A tyrosine sits in a helix near the end of a small bacterial protein, on a surface crowded with lysines and arginines. That protein, from a plasmid stabilization system, is our target, and the binder is a nanobody modelled against this patch.

Target sequence: MIVEFRKSFEKDLSKIKDETILQRIQKVIEEVENAENIGELSNIKKLKTDGDYYRIRVGDYRIGLKISDNIFVFIRALPRKDIYRYFP

Starting nanobody: QVQLVESGGGLVQPGGSLRLSCAASGFTISDSLMTWVRQAPGKGPEWIATIYPLGFIGYDDSTKGRFTISRDNAKNTLYLQMTSLKPEDTALYYCAKLSDPDSDDPVDEIEYRGPGTQVTVSS

Here is the predicted structure of the unmutated complex.
């Protein structure tokens, strides 16, 4: 799968100090890159919106993304308590 | 203490319109995932629509185009505008605050709900 990163995602990552969470997020990005379809990914769910917005669980963090035409756009990486205030 | 109070239900003819209101207190709806759910007698709860803090909205396909969710953040009030009402829309309608939209069915993520307002569509 093709991956793209918005500046907001990169900014969110720069604020994460927990190295374990960062390593797990990197692993998720690699899993997305290597996957042939969305069904191969664990902990991913589509949000109840009119867009193609998804989230991936990484411990207490959520990765917010948009998926269209085999392109995964990583938009946010925030704690569970915060992500739905700022995503989608 | 959290409270949600619905109003605006009643008896309406097929093809008619109603506007439901949900007054919230004890929390801020602009920071919350707010939703409308309906439940007809003898049936399970049915998700209608959700509005996200940033204003993104999702609708269930069965009412899409006829029902519109909105909010007035200054009044801390959620709305459901219903048009082209049909007898099958007869149900108890309630608003709810969701904790997390992670499940396949938003009704499984209800944190708080109101008692509901009855909508009856009959000729």
């Amino acid at each position: 799968m093709i991956v793209e990163f918005r500046k907001s995602f990169e900014k969110d990552l720069s604020k994460i100090k927990d190295e374990t969470i960062l390593q797990r997020i990197q692993k998720v990005i690699e899993e997305v890159e290597n996957a042939e379809n969305i069904g191969e990914l664990s902990n991913i769910k589509k949000l109840k919106t009119d867009g193609d917005y998804y989230r991936i669980r990484v411990g207490d963090y959520r990765i917010g993304l948009k998926i269209s035409d085999n392109i995964f756009v990583f938009i946010r990486a925030l704690p569970r308590k915060d992500i739905y205030r700022y995503f989608p | 203490q959290v409270q949600l109070v619905e109003s605006g239900g009643g008896l309406v003819q097929p093809g008619g319109s109603l506007r439901l209101s949900c007054a919230a207190s004890g929390f801020t709806i602009s920071d919350s995932l707010m939703t409308w759910v309906r439940q007809a007698p003898g049936k399970g709860p049915e998700w209608i629509a959700t509005i996200y803090p940033l204003g993104f909205i999702g609708y269930d396909d069965s009412t899409k185009g006829r029902f519109t969710i909105s909010r007035d953040n200054a009044k801390n009030t959620l709305y459901l505008q219903m048009t082209s009402l049909k007898p099958e829309d007869t149900a108890l309608y309630y608003c709810a605050k969701l904790s997390d939209p992670d499940s396949d069915d938003p009704v499984d993520e209800i944190e708080y709900r109101g008692p509901g307002t009855q909508v009856t569509v009959s000729s």

Residues are numbered sequentially along each chain, without an antibody numbering scheme, which makes that tyrosine Y84. The nanobody approaches it with two prolines, P53 from the CDR2 loop and P101 from CDR3. Nearby, the binder's D31, D102 and D104 pair with positive charges on the target, while other CDR2 residues lie against the target's D50 loop and terminal P88.

Each round tests one substitution against the baseline, meaning the best design so far. All structures and changes in binding here are computed, and none is measured.

Round 1 tries P53Q in CDR2, where the proline rests against the target's Y84 and R85. With P53Q applied, predicted binding is sharply reduced. The nanobody can no longer be placed on the target with confidence, so there are no new contacts to read. Proline is compact and restrains the backbone, and a flexible, polar glutamine may supply neither the fit nor the loop shape.

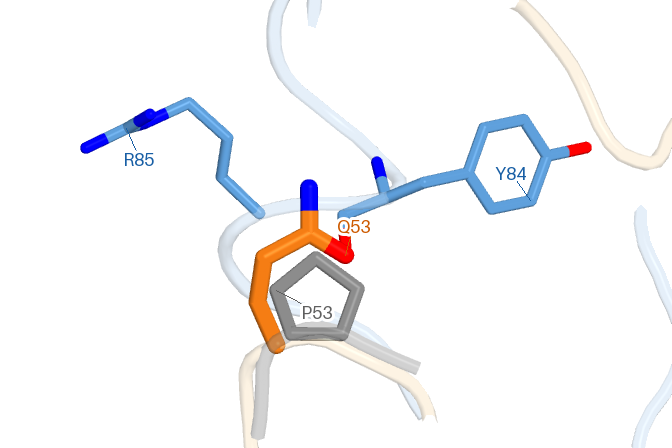
P53Q beside Y84 and R85, with the old side chain in gray, the new one in orange and target residues in blue. In every panel, a dashed line is a polar contact in that particular model; the discussion ignores those that don't recur across predictions.

Round 2 adds a hydroxyl to a CDR2 ring with F56Y. The phenylalanine lies against the target's Y53 and P88. The F56Y variant brings no predicted gain and no loss. Tyrosine keeps both partners, which suggests that the hydroxyl has room but little to do.

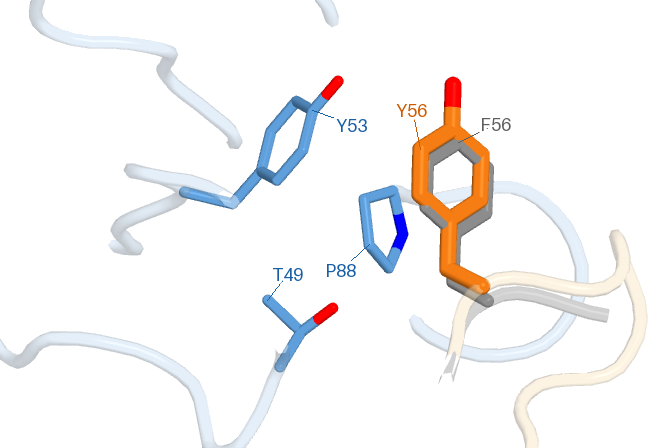
F56Y with the target's T49, Y53 and P88.

Round 3 moves to CDR3 with D100Y, replacing an aspartate that only grazes the target's R80 and Y84. In this variant, the modelled association is about as strong as in the baseline. The tyrosine settles against R80 and K81 of the target, but the added contact brings no clear benefit.

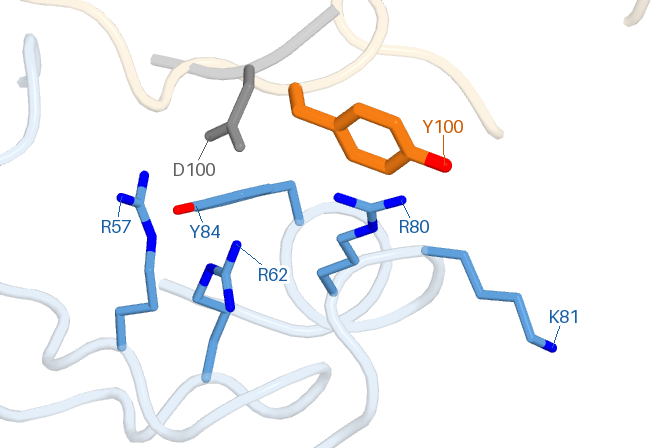
D100Y among the target's R57, R62, R80, K81 and Y84.

Round 4 tests Y59R in CDR2, where the tyrosine makes only glancing contact with the target's D50. Predicted binding after Y59R is essentially the same. The arginine forms a salt bridge and a backbone hydrogen bond with D50. Pairing charges means stripping water from them, a cost that may cancel the gain.

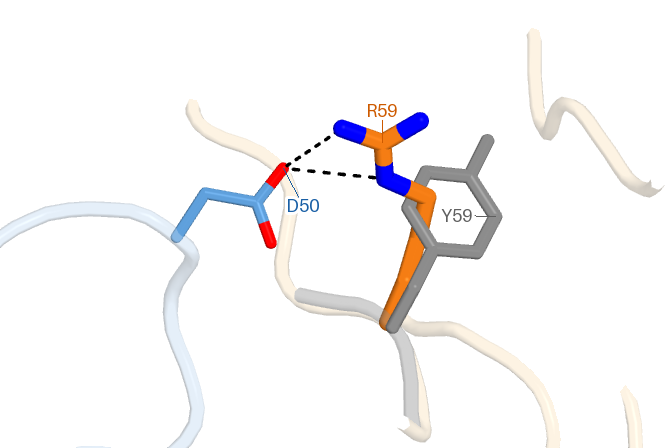
Y59R next to the target's D50.

Round 5 is I57K, at a CDR2 residue whose backbone hydrogen bonds to the backbone of the target's D50. With I57K applied, binding is expected to be maintained. Lysine makes the same bond, and a contact between main chains plausibly depends little on the side chain attached.

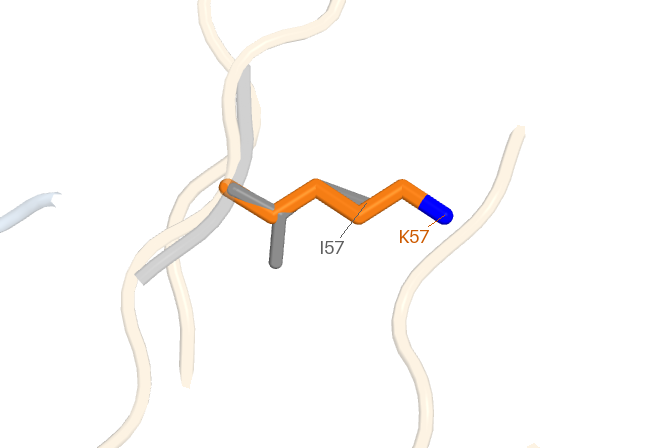
I57K, with no target residue close enough to be drawn.

Round 6 tries P101Y, replacing the CDR3 proline that leans on the target's Y84. The variant comes out roughly level in predicted binding. The tyrosine keeps Y84, reaches the target's L47 and K48, and adds a backbone hydrogen bond to K45. The position evidently has room for more bulk, though the contacts don't explain why nothing is gained.

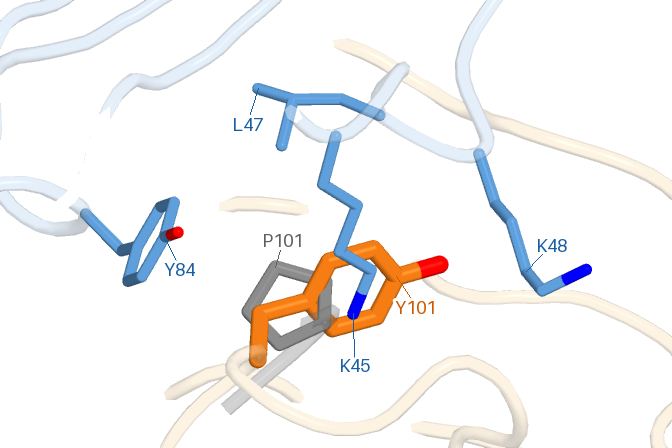
P101Y with the target's K45, L47, K48 and Y84.

Round 7 introduces G58R in CDR2. The glycine skims the target loop formed by K48, T49 and D50. In the G58R variant, the computed interaction is far weaker than in the baseline, and no reliable bound arrangement emerges. Arginine may be too bulky to lie so near the loop, or CDR2 may need a backbone shape that glycine adopts more easily.

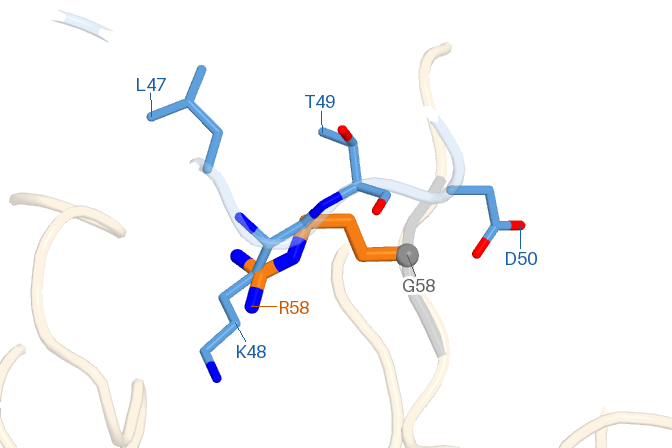
G58R laid onto the earlier design's pose, beside the target's L47, K48, T49 and D50.

Round 8 applies Y59I to the CDR2 tyrosine at the fringe of the target's D50. Binding after Y59I is predicted to be about the same. Isoleucine also just brushes D50. With aromatic, charged and aliphatic side chains all faring alike, this position looks peripheral.

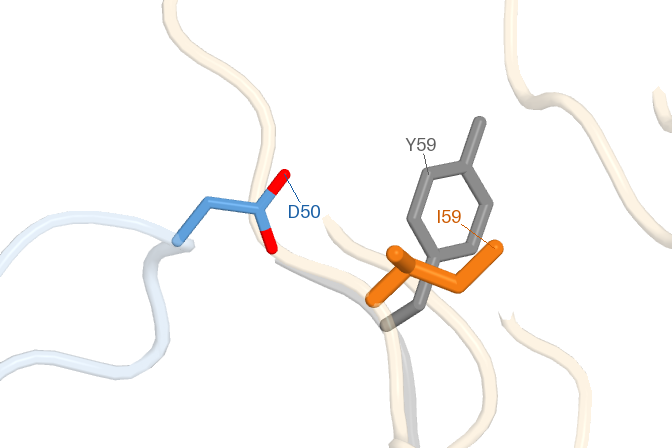
Y59I next to the target's D50.

Round 9 tests P53W, putting the largest side chain where the CDR2 proline meets the target's Y84 and R85. With P53W applied, modelled binding falls steeply, and the prediction offers no trustworthy placement. Since a polar and an aromatic replacement both do badly, the likely requirement is proline's own compact, rigid shape.

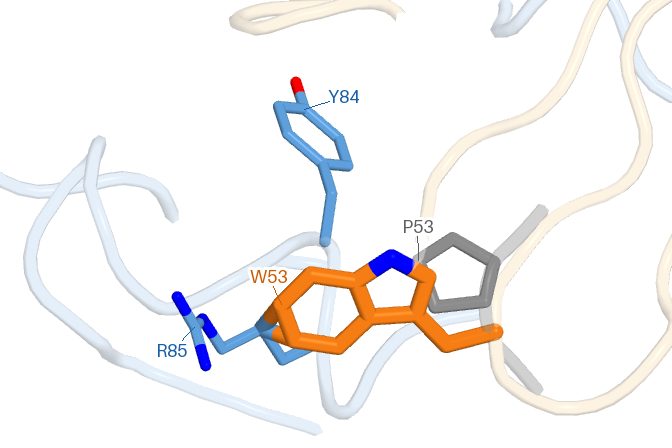
P53W beside the target's Y84 and R85.

Round 10, still working from the starting design, is D100S. The CDR3 aspartate lightly touches the target's R80 and Y84. The D100S variant is a keeper, predicted to bind far better, and it becomes the baseline. Serine has no steady contact of its own, but the neighbouring P101 now packs against the target's L47. Losing the charge is probably not the whole story, because tyrosine removes it too without a gain. A residue that is both small and neutral may let the loop settle more comfortably.

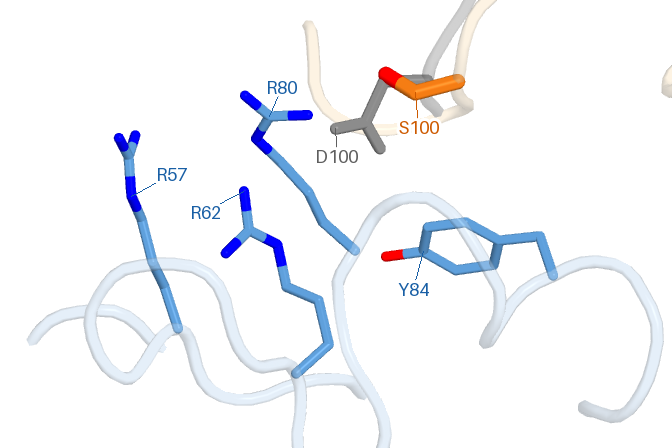
D100S among the target's R57, R62, R80 and Y84.

Round 11 makes the same exchange two places along CDR3, D102S. In the baseline, this aspartate forms salt bridges with the target's R55 and R62, a hydrogen bond with Y84 and a backbone hydrogen bond with K45. In the D102S variant, the predicted hold on the target is much weaker.

Serine merely skims the target's K45, K46 and K48. The binder's P101 loses L47 and its D104 loses a backbone hydrogen bond to K48, although its Y52 gains contacts with that lysine. The likely reason is that a carboxylate can engage several arginines at once, which a short, neutral hydroxyl cannot match. D102 stays.

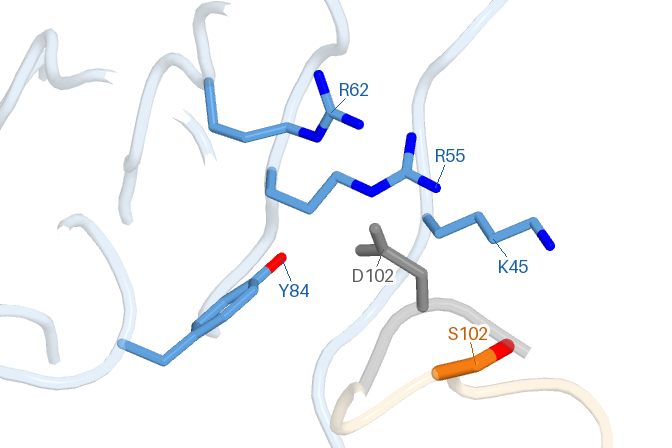
D102S with the target's K45, R55, R62 and Y84.

Round 12 lengthens a CDR1 acid with D31E. The aspartate forms a salt bridge with the target's R85. Computed binding after D31E is much the same. Glutamate keeps the bridge, presumably because two flexible side chains can accommodate an extra carbon.

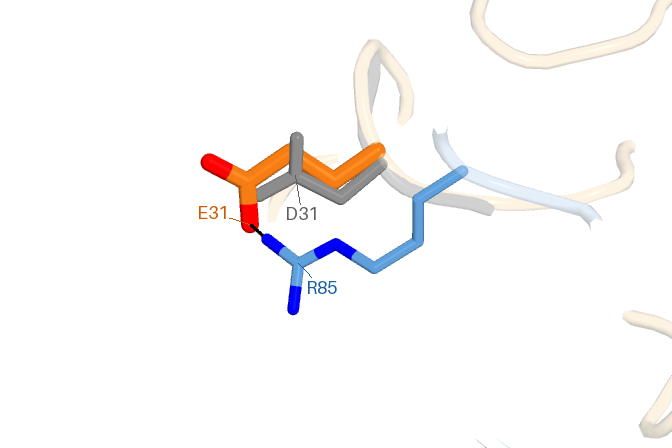
D31E beside the target's R85.

Round 13 tries D104E in CDR3, where the aspartate has a salt bridge to the target's K45 and a backbone hydrogen bond to K48. With D104E applied, predicted binding holds steady. Yet glutamate makes only faint contact with either lysine, so those particular bonds appear dispensable.

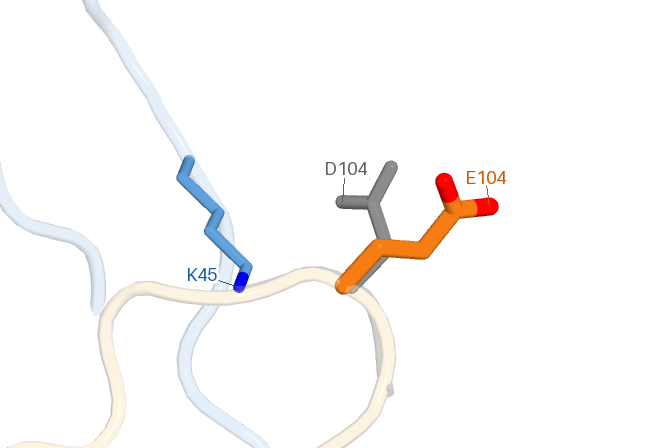
D104E beside the target's K45.

Round 14 replaces the same aspartate, with its links to K45 and K48, through D104Q. This variant is one to drop, as it is expected to bind worse. Glutamine touches the two target lysines as faintly as glutamate does. The two side chains are similar in size, so the comparison points to charge: an acid here may be drawn to the positive surface even without a close salt bridge.

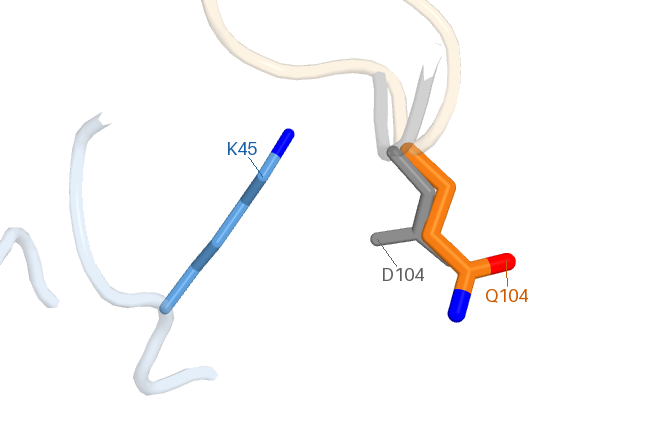
D104Q beside the target's K45.

Round 15 tests F56N, removing the CDR2 ring that rests on the target's Y53 and P88. In the F56N variant, modelled binding is stronger than in the baseline, so D100S+F56N is carried forward. Asparagine keeps P88 and gives up Y53, which does not by itself explain a gain. A smaller, polar side chain may be a better neighbour for the target's nearby D50 than either aromatic ring.

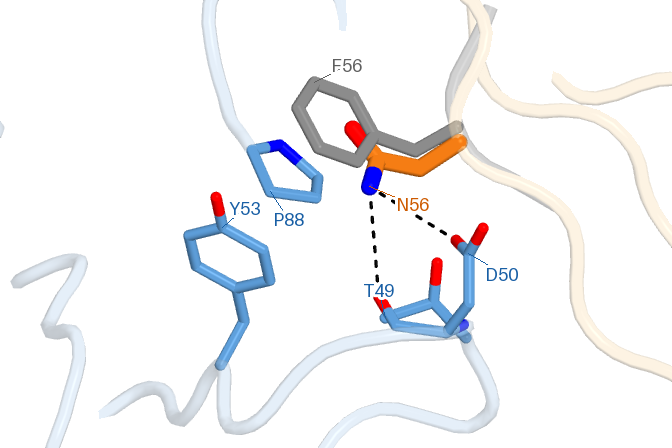
F56N with the target's T49, D50, Y53 and P88.

Round 16 is P101M, at the CDR3 proline that sits against the target's Y84. Predicted binding after P101M is stronger, and the substitution joins the baseline. Methionine still contacts Y84, and now the binder's L33 and S100 do too. The binder's Y52 gains a hydrogen bond to the backbone of the target's K48, while I57 loses a backbone hydrogen bond to T49. A flexible hydrophobic chain may help the nanobody close around Y84 in a way that proline and tyrosine rings do not.

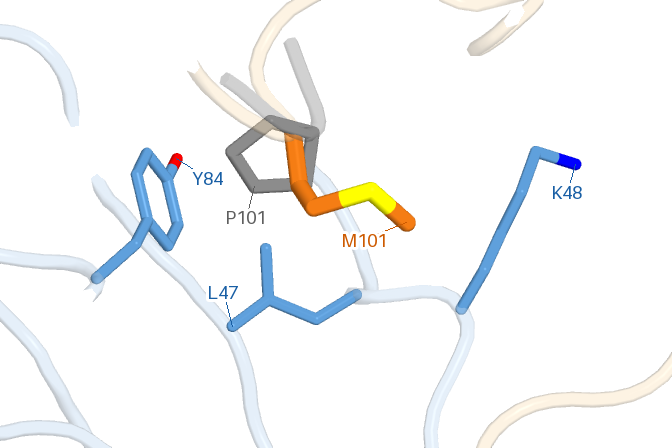
P101M with the target's L47, K48 and Y84.

Round 17 uses D31G to remove the CDR1 side chain that pairs with the target's R85. With D31G applied, binding is predicted to stay about level, and the baseline keeps D31. Glycine has no salt bridge and scarcely reaches R85. Taken with D31E, this suggests that the pair contributes little overall.

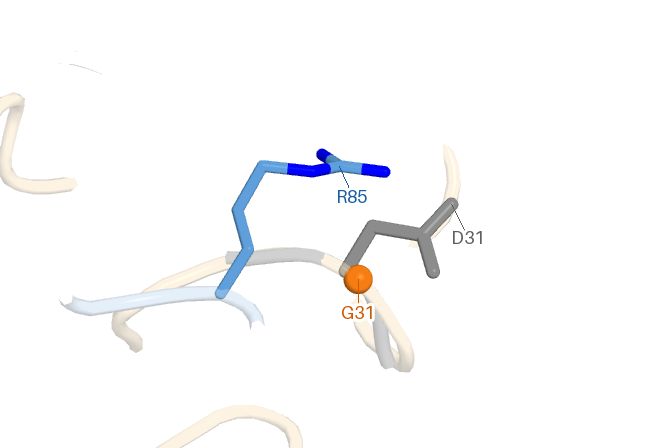
D31G beside the target's R85.

Round 18 tries M101G, removing the CDR3 methionine that lies on the target's Y84. The M101G variant is set aside, with weaker predicted binding. Glycine hardly reaches the target's L47 and Y84. The binder's Y52 also loses its packing with T49, and N56 loses hydrogen bonds that it makes to D50 in the baseline. Links from the binder's I57 to T49 and K64 to D50 return but apparently do not compensate. Methionine probably both covers Y84 and helps seat the neighbouring loop.

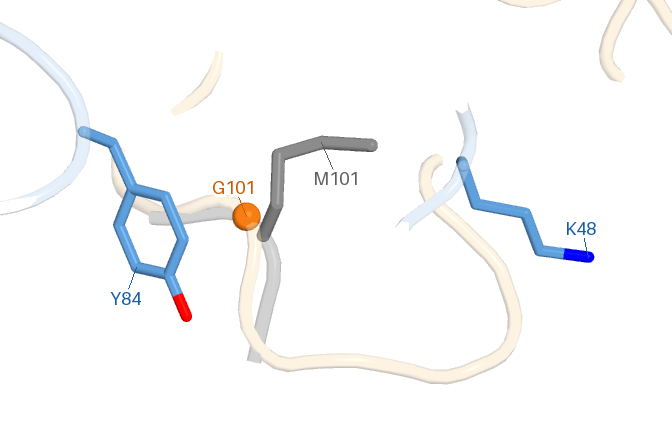
M101G with the target's K48 and Y84.

The best design of the series is D100S+F56N+P101M. Its interface is modelled with confidence, and it is predicted to bind far better than the start.

Final nanobody: QVQLVESGGGLVQPGGSLRLSCAASGFTISDSLMTWVRQAPGKGPEWIATIYPLGNIGYDDSTKGRFTISRDNAKNTLYLQMTSLKPEDTALYYCAKLSSMDSDDPVDEIEYRGPGTQVTVSS

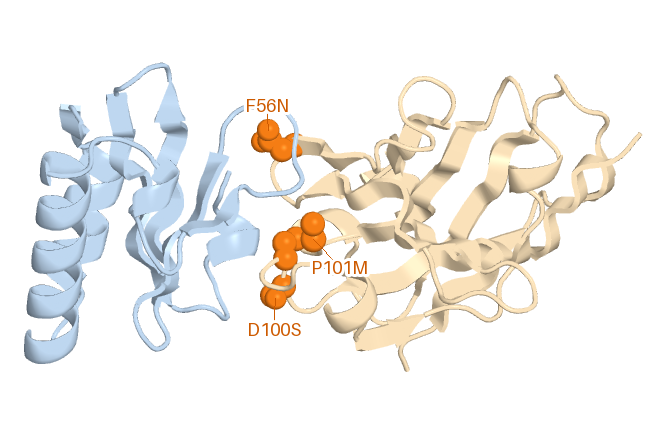
The whole final complex, with the target in pale blue, the binder in pale orange and the side chains that differ from the start as orange spheres.

What does this target want from a binder? The predictions favor well-placed negative charge in CDR3. The binder's D102 is the anchor, engaging the target's R55, R57, R62 and Y84 in the final design, and position 104 does well with either acid. A positive surface does not reward every acid, however: binder position 100 is much better as a small, neutral serine, and the salt bridge from D31 is optional.

They also favor a close fit around the target's Y84, with proline at binder position 53 and a flexible hydrophobic side chain, here methionine, at 101. Along the target's D50 loop, the preferred CDR2 has a small polar asparagine at 56, a backbone hydrogen bond from 57 and glycine at 58. The side chains at 57 and 59 seem to matter little.

The changes to avoid, according to the predictions, are larger residues at binder positions 53 and 58, loss of the charge at 102 or 104, and removal of the side chain at 101. Extra contacts alone are a poor guide, since D100Y, Y59R and P101Y all add some while leaving predicted binding about where it was.